Student: The target is a HigA family addiction module antitoxin from Bilophila: MRVRTHPGEILLKEFLKPMYITPHALAIALGVPATSIADIVHQRRAATADTAAQLSRYFGTKPDFWLNLQSAHDISAAERDKAAEL

The starting binder is a nanobody: QVKLEESGGGSVQTGGSLRLTCAASGRTFSTLLMGWFRQAPGKEREFVSGINWNGIPLGYADSVKGRFTISRDNAKNTVDLQMNSLKPEDTAIYYCAAWRASVSPARIGDSGYWGQGTQVTVSS

Here is the predicted structure of the unmutated complex.
């Protein structure tokens, strides 16, 4: 099974780039450390509940939009890892 | 249904200003993003600026940064684009759009709401 797209990739390619928003500018707008957004965009960090809520308020997405993307990613990665154990 | 109606377009000389207004009527979801796109002759429609439902500007195309300002008045259900220091390259049909925030502005298509467009012409 293919690992589902990380929410950081969706954030960067489908929201930030098309609207000309840098990860740094987003961090300022949310009042969070610049490393938090950069790490999510580079897929080094999961979108936590707090960050997902802030993204939802900023973009106007449903509260669970970003967390659902993160969960789909994490579950598919776990399924791939289980398949490799055999 | 949401109906979007643009106004404020017209002809101006280089260096001039125009203010575009988009009036939304009908039922509007609180999660709709709104913004402005433009299409010059022979070019694809491009994103100009967006604004969230709380009236916080999202972004500006690089070609308009520092010259254009987007704002939103939820009491009047309007979104404005103040265009200053206009250049001939800004000549285009300007479209107001509203779309679900889960949809990328690059992929709105028929899933969003569009105005009929208003012509902006900037002469040398």
């Amino acid at each position: 099974m293919r690992v589902r797209t990380h929410p950081g990739e969706i954030l960067l390619k489908e929201f930030l780039k098309p609207m000309y928003i840098t990860p740094h500018a987003l961090a300022i707008a949310l009042g969070v450390p610049a490393t938090s957004i950069a790490d999510i965009v580079h897929q080094r960090r999961a979108a936590t509940a707090d960050t997902a809520a802030q993204l939802s308020r900023y973009f106007g997405t449903k509260p669970d939009f970003w967390l659902n993307l993160q969960s789909a990613h994490d579950i598919s990665a776990a399924e791939r890892d289980k398949a490799a154990e055999l | 249904q949401v109906k979007l109606e643009e106004s404020g377009g017209g002809s101006v000389q280089t260096g001039g200003s125009l203010r575009l207004t988009c009036a939304a009527s009908g039922r509007t979801f609180s999660t709709l993003l709104m913004g402005w796109f433009r299409q010059a002759p022979g070019k694809e429609r491009e994103f100009v600026s967006g604004i969230n439902w709380n009236g916080i500007p999202l972004g500006y195309a690089d070609s308009v940064k520092g010259r254009f300002t987007i704002s939103r008045d939820n009491a009047k259900n309007t979104v404005d684009l103040q265009m200053n220091s206009l250049k001939p390259e800004d000549t285009a049909i300007y479209y107001c759009a509203a779309w679900r925030a889960s949809v990328s502005p690059a992929r709105i298509g028929d899933s969003g709401y569009w105005g009929q467009g208003t012509q902006v012409t900037v002469s040398s």

How does it sit?

Tutor: Numbering each chain sequentially, the nanobody's framework residues F47, A61 and D62 rest on target Y20. In CDR2, N52 hydrogen-bonds to the backbone of target Y58, while L58 lies against target M19 and Y58. CDR3 covers target E14, P18, M19, G60, T61 and F65. All structures and binding changes here are predictions, not measurements.

Student: Taking this as the incumbent, the best design so far, what about L33V with N52T? L33 in CDR1 grazes target M19 and F59, and N52 bonds to the target backbone.

Tutor: Predicted affinity falls sharply, and no reliable pose emerges. Both replacements are shorter and branch near the backbone, so they may not reach their partners, but either could be responsible.

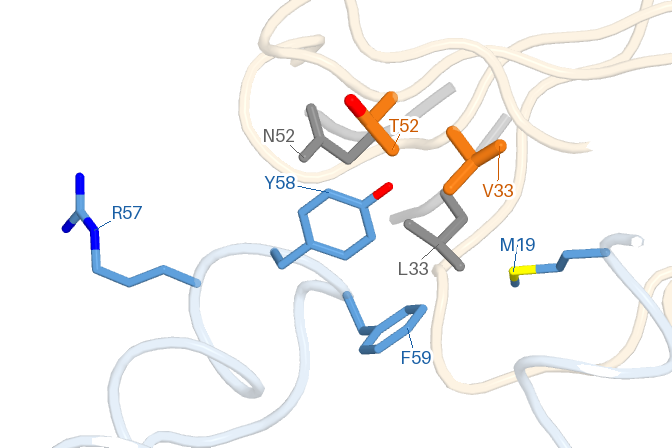
N52T and L33V near target M19, R57, Y58 and F59, with old side chains gray, new ones orange and target residues blue. These views use one predicted model apiece and draw its polar contacts as dashes; the discussion ignores those that don't recur across predictions.

Student: And L58A, at the leucine lying against target M19 and Y58?

Tutor: This mutant is predicted to bind far worse and has no dependable pose. Alanine probably leaves too little side chain to cover that hydrophobic patch.

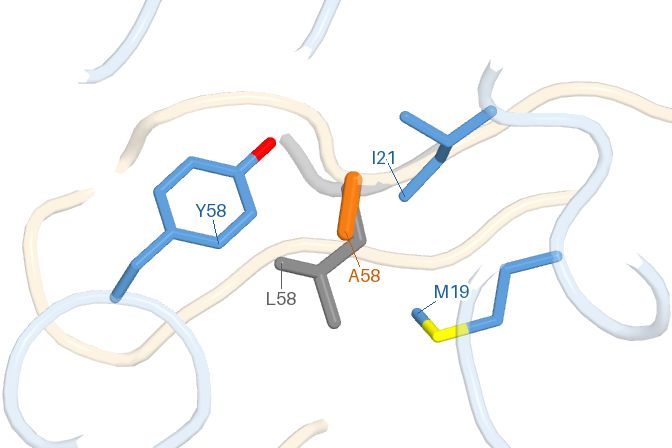
L58A with target M19, I21 and Y58.

Student: What about G59I with S102W? G59 in CDR2 brushes target M19 and I21, and S102 in CDR3 rests on target F65.

Tutor: The pair is predicted to be severely damaging, leaving the binding position uncertain. Both add considerable bulk, so crowding is plausible at either site.

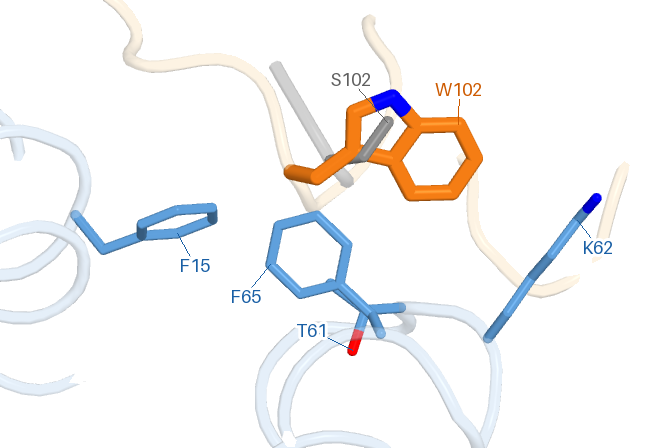
S102W, laid onto the earlier design's pose, with target F15, T61, K62 and F65.

Student: P105 in CDR3 sits against target P18 and M19. How does P105V fare?

Tutor: It is predicted to be tolerated, with no clear gain, so the incumbent stays. Valine covers the same residues, suggesting that a compact hydrophobic side chain suffices. Elsewhere, binder L33 and I56 pack more closely, while A101 loses its packing and S104 a bond to the target backbone.

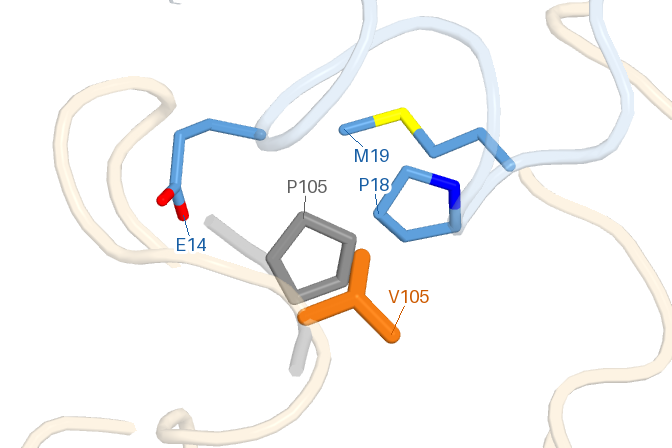
P105V with target E14, P18 and M19.

Student: What if the leucine on target M19 and Y58 is changed by L58P?

Tutor: Predicted affinity decreases steeply, and the complex cannot be placed with confidence. Like alanine, proline lacks leucine's reach, and it also removes a backbone NH, which may disturb CDR2.

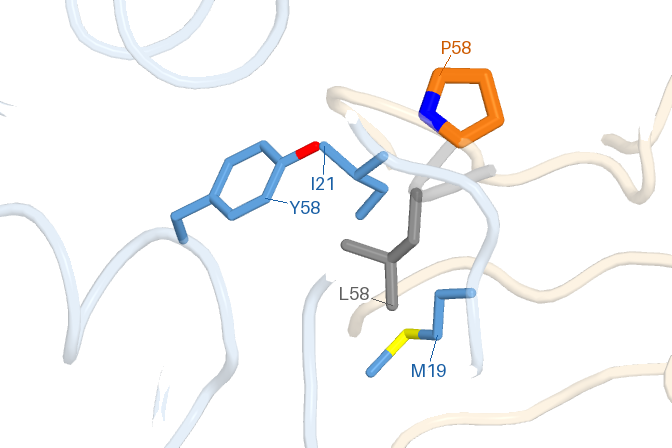
L58P, laid onto the earlier design's pose, with target M19, I21 and Y58.

Student: A101 in CDR3 presses against target G60 and T61. What does A101G do?

Tutor: Predicted affinity rises, and this mutant becomes the incumbent. Glycine only skims target F15, F59, G60 and T61, but binder L33 now packs against target F59, and the backbone of binder L58 hydrogen-bonds to target Y58. Removing the methyl group may let the surfaces settle closer.

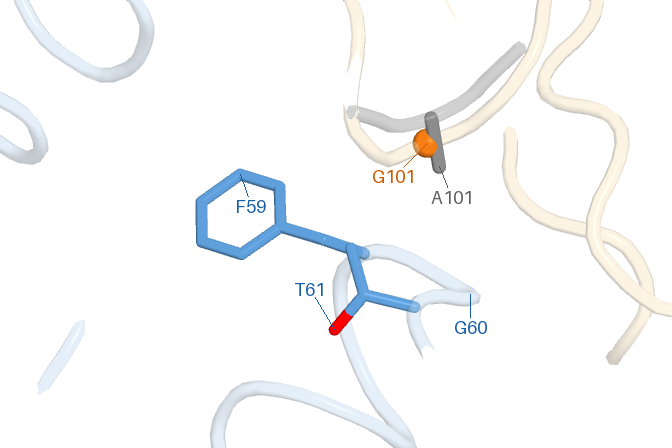
A101G with target F59, G60 and T61.

Student: And G101S, where that glycine skims the target?

Tutor: It is predicted to bind much worse, with no trustworthy pose. Glycine ahead of alanine, and alanine ahead of serine, suggests a tight space or a backbone shape that favors glycine.

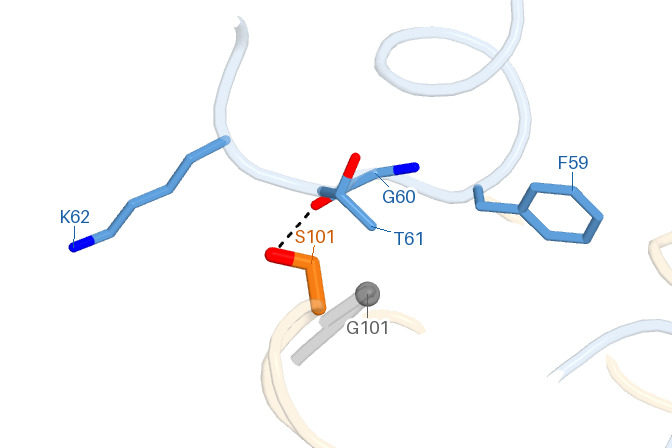
G101S with target F59, G60, T61 and K62.

Student: In CDR1, T31 just reaches target G60 and L33 lies on target F59. What about T31S with L33F?

Tutor: Predicted affinity decreases. S31 makes no consistent contact, while F33 spreads over target M19, Y58 and F59. New bonds form to target M19 and Y20, but binder N52 and L58 lose theirs to target Y58. The larger ring may shift CDR2, though T31S could contribute.

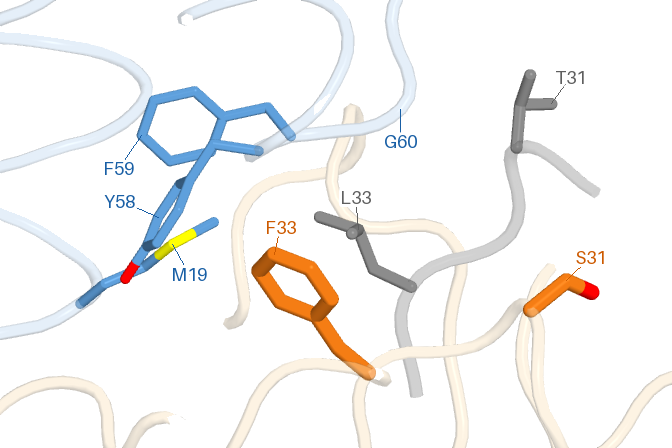
L33F and T31S with target M19, Y58, F59 and G60.

Student: I56 in CDR2 lightly touches target Y58. What does I56L change?

Tutor: Predicted affinity is essentially unchanged, and the incumbent stands. Leucine lies more fully against the tyrosine, but the two similar hydrophobic side chains seem interchangeable here.

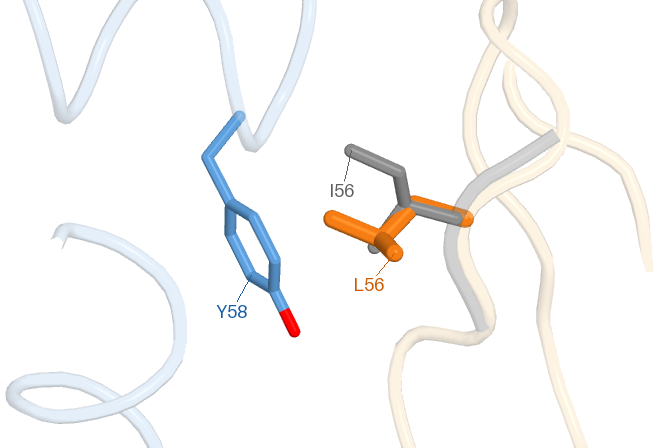
I56L with target Y58.

Student: How about L33N, replacing the leucine on target F59?

Tutor: It is predicted to be tolerated, without displacing the incumbent. Asparagine hydrogen-bonds to the backbone of target F59, perhaps making up for the lost packing. Binder P105 gains contact with target F15, while S102 and A106 slip off target F65 and P18.

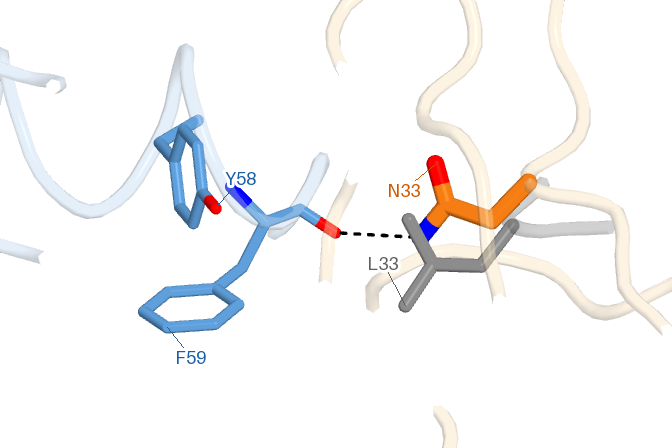
L33N with target Y58 and F59.

Student: And L33N together with S102F, where the old residues touch target F59 and F65, respectively?

Tutor: This mutant is predicted to bind worse. N33 makes the same bond, but F102 only grazes target G60 and T61, and binder P105 and A106 lose their packing on target P18. Since L33N alone is neutral, S102F is the likely cause, perhaps because its ring displaces CDR3.

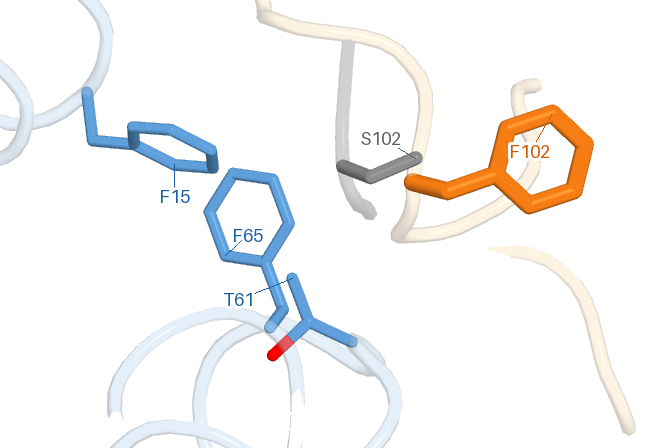
S102F with target F15, T61 and F65.

Student: S104 in CDR3 rests on target E14 and hydrogen-bonds to both its side chain and backbone. What happens with S104G?

Tutor: The mutation is predicted to be damaging. Glycine merely brushes target E14 and F15, and binder A106 leaves target P18, although R107 moves against the glutamate. The serine hydroxyl probably anchors the loop, and glycine may also loosen it.

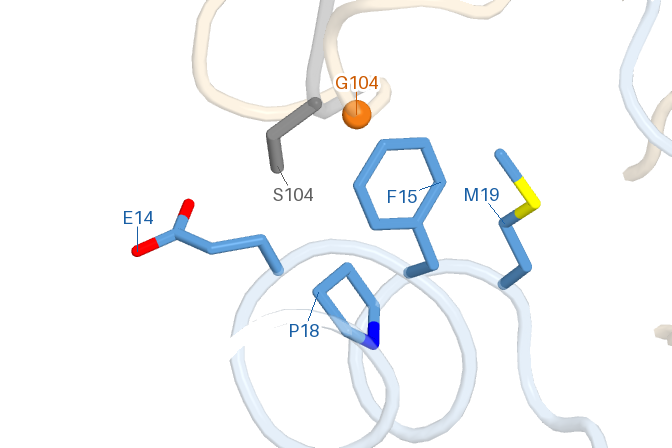
S104G with target E14, F15, P18 and M19.

Student: W53 in CDR2 starts out on target G60 but has no stable contact in the incumbent. What about W53Q?

Tutor: Predicted affinity increases, so W53Q joins A101G in the incumbent. Glutamine makes only faint contact with target G60. Binder I56 packs against target Y58, and S104 and P105 against target F15, while S102 leaves target F65 and some hydrogen bonds disappear. These contacts do not clearly explain the gain.

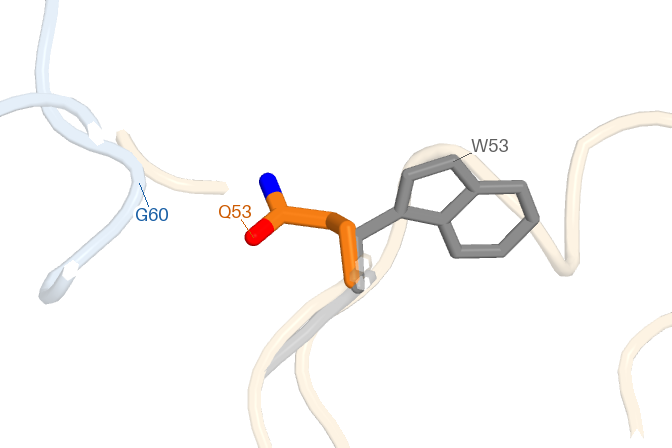
W53Q with target G60.

Student: Now L33N with S102E? L33 still lies on target F59, and S102 has no lasting contact.

Tutor: The pair is predicted to be advantageous, and both mutations enter the incumbent. N33 bonds to the backbone of target F59. E102 lies along target T61 and F65 and hydrogen-bonds to the backbone of target K62. Binder S104 regains its bond to the backbone of target E14, R107 forms a salt bridge with that glutamate, and A106 returns to target P18, though packing on target F15 is lost.

Glutamate's flexible stem and polar tip may suit this site better than an aromatic ring. Still, S102E never appears alone, and the neutral L33N result predates W53Q, so the credit belongs to the pair.

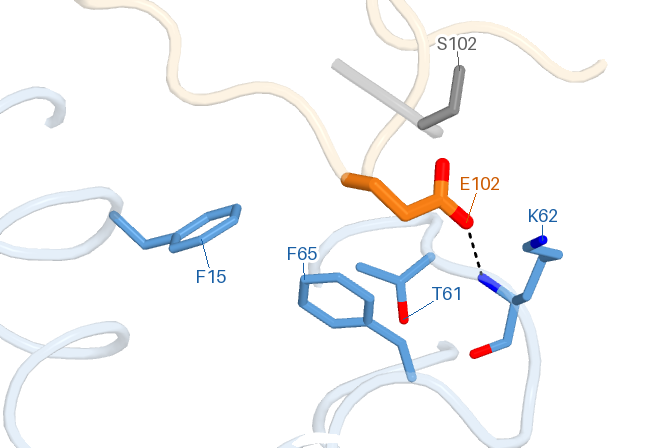
S102E with target F15, T61, K62 and F65.

Student: G101 now makes a backbone-to-backbone hydrogen bond with target G60, and binder V103 grazes target F15. What about G101N with V103P?

Tutor: Predicted affinity falls a long way. N101 touches target F15 and bonds to the backbone of target F59 instead of G60, while P103 just reaches target F65. This fits a preference for glycine at 101, but proline could also distort the loop.

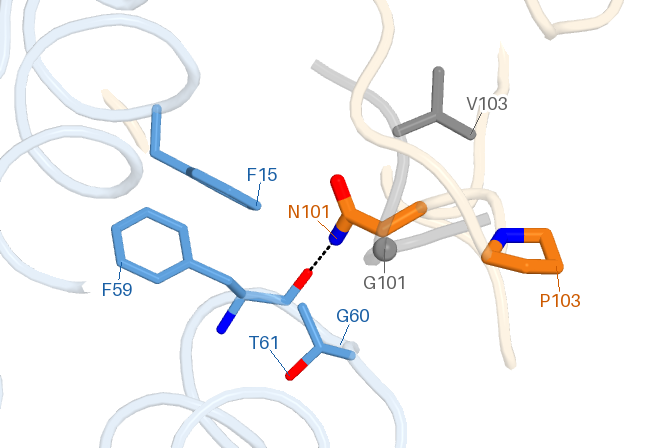
G101N and V103P with target F15, F59, G60 and T61.

Student: How does N52T fare with A106K? N52 bonds to the backbone of target Y58, and A106 in CDR3 rests on target P18.

Tutor: The mutant is predicted to bind far worse. T52 loses the bond and hardly meets the tyrosine. K106 looks well placed, touching target E14 and P18, forming a salt bridge with the former and bonding to the backbone of target K13. N52T is the natural suspect, since both mutants carrying it fare badly, but it is never isolated.

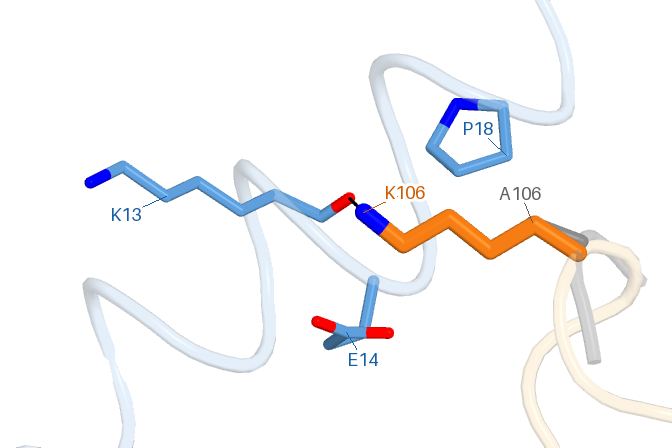
A106K with target K13, E14 and P18.

Student: And P57I with L58F in CDR2? The backbone of P57 hydrogen-bonds to target Y58, and L58 covers target M19 and Y58.

Tutor: Predicted affinity decreases. I57 loses that bond and keeps only a light touch, while F58 extends its packing to target I21 and F59. Losing proline's rigidity or accommodating the ring may cost more than the wider contact returns.

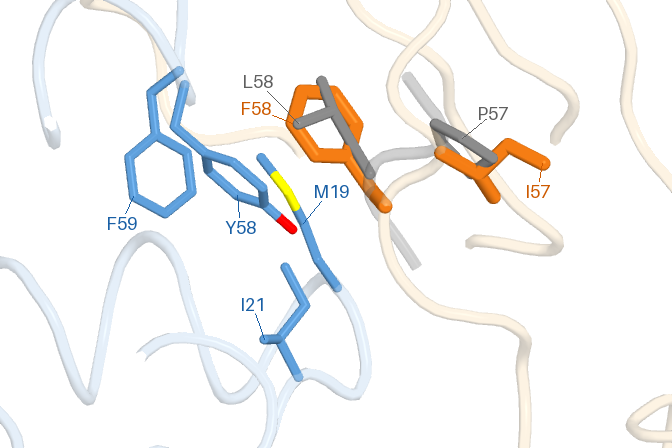
L58F and P57I with target M19, I21, Y58 and F59.

Student: Which design is best overall?

Tutor: The incumbent carrying L33N, W53Q, A101G and S102E is predicted to bind far better than the start, with a confidently modelled interface: QVKLEESGGGSVQTGGSLRLTCAASGRTFSTLNMGWFRQAPGKEREFVSGINQNGIPLGYADSVKGRFTISRDNAKNTVDLQMNSLKPEDTAIYYCAAWRGEVSPARIGDSGYWGQGTQVTVSS

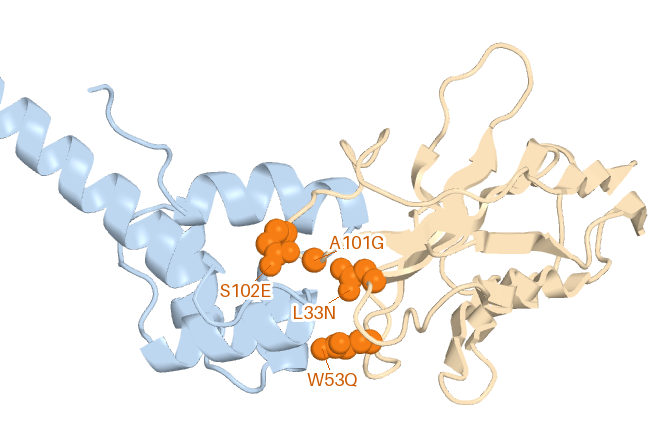
The whole final complex, with the target pale blue, the binder pale orange and side chains that differ from the start as orange spheres.

Student: So what does this target want from a binder?

Tutor: The predictions favor hydrophobic cover over target P18, M19, Y20 and Y58. Binder L58 is central, supported by F47, I56, P105 and A106, with leucine acceptable at 56 and valine at 105.

They also favor hydrogen bonds along the target backbone, from binder N52 to Y58, N33 to F59, G101 to G60 and E102 to K62. Position 101 does best with no side chain, and 53 with glutamine rather than tryptophan. Target E14 suits a small hydroxyl at binder 104 and a positive charge at 107.

They argue against shortening binder L58, removing the S104 hydroxyl, enlarging 101 or placing an aromatic ring at 102. N52T and phenylalanine at 33 or 58 also look unfavorable, though they appear only alongside other mutations. On this surface, more contacts do not by themselves mean higher predicted affinity.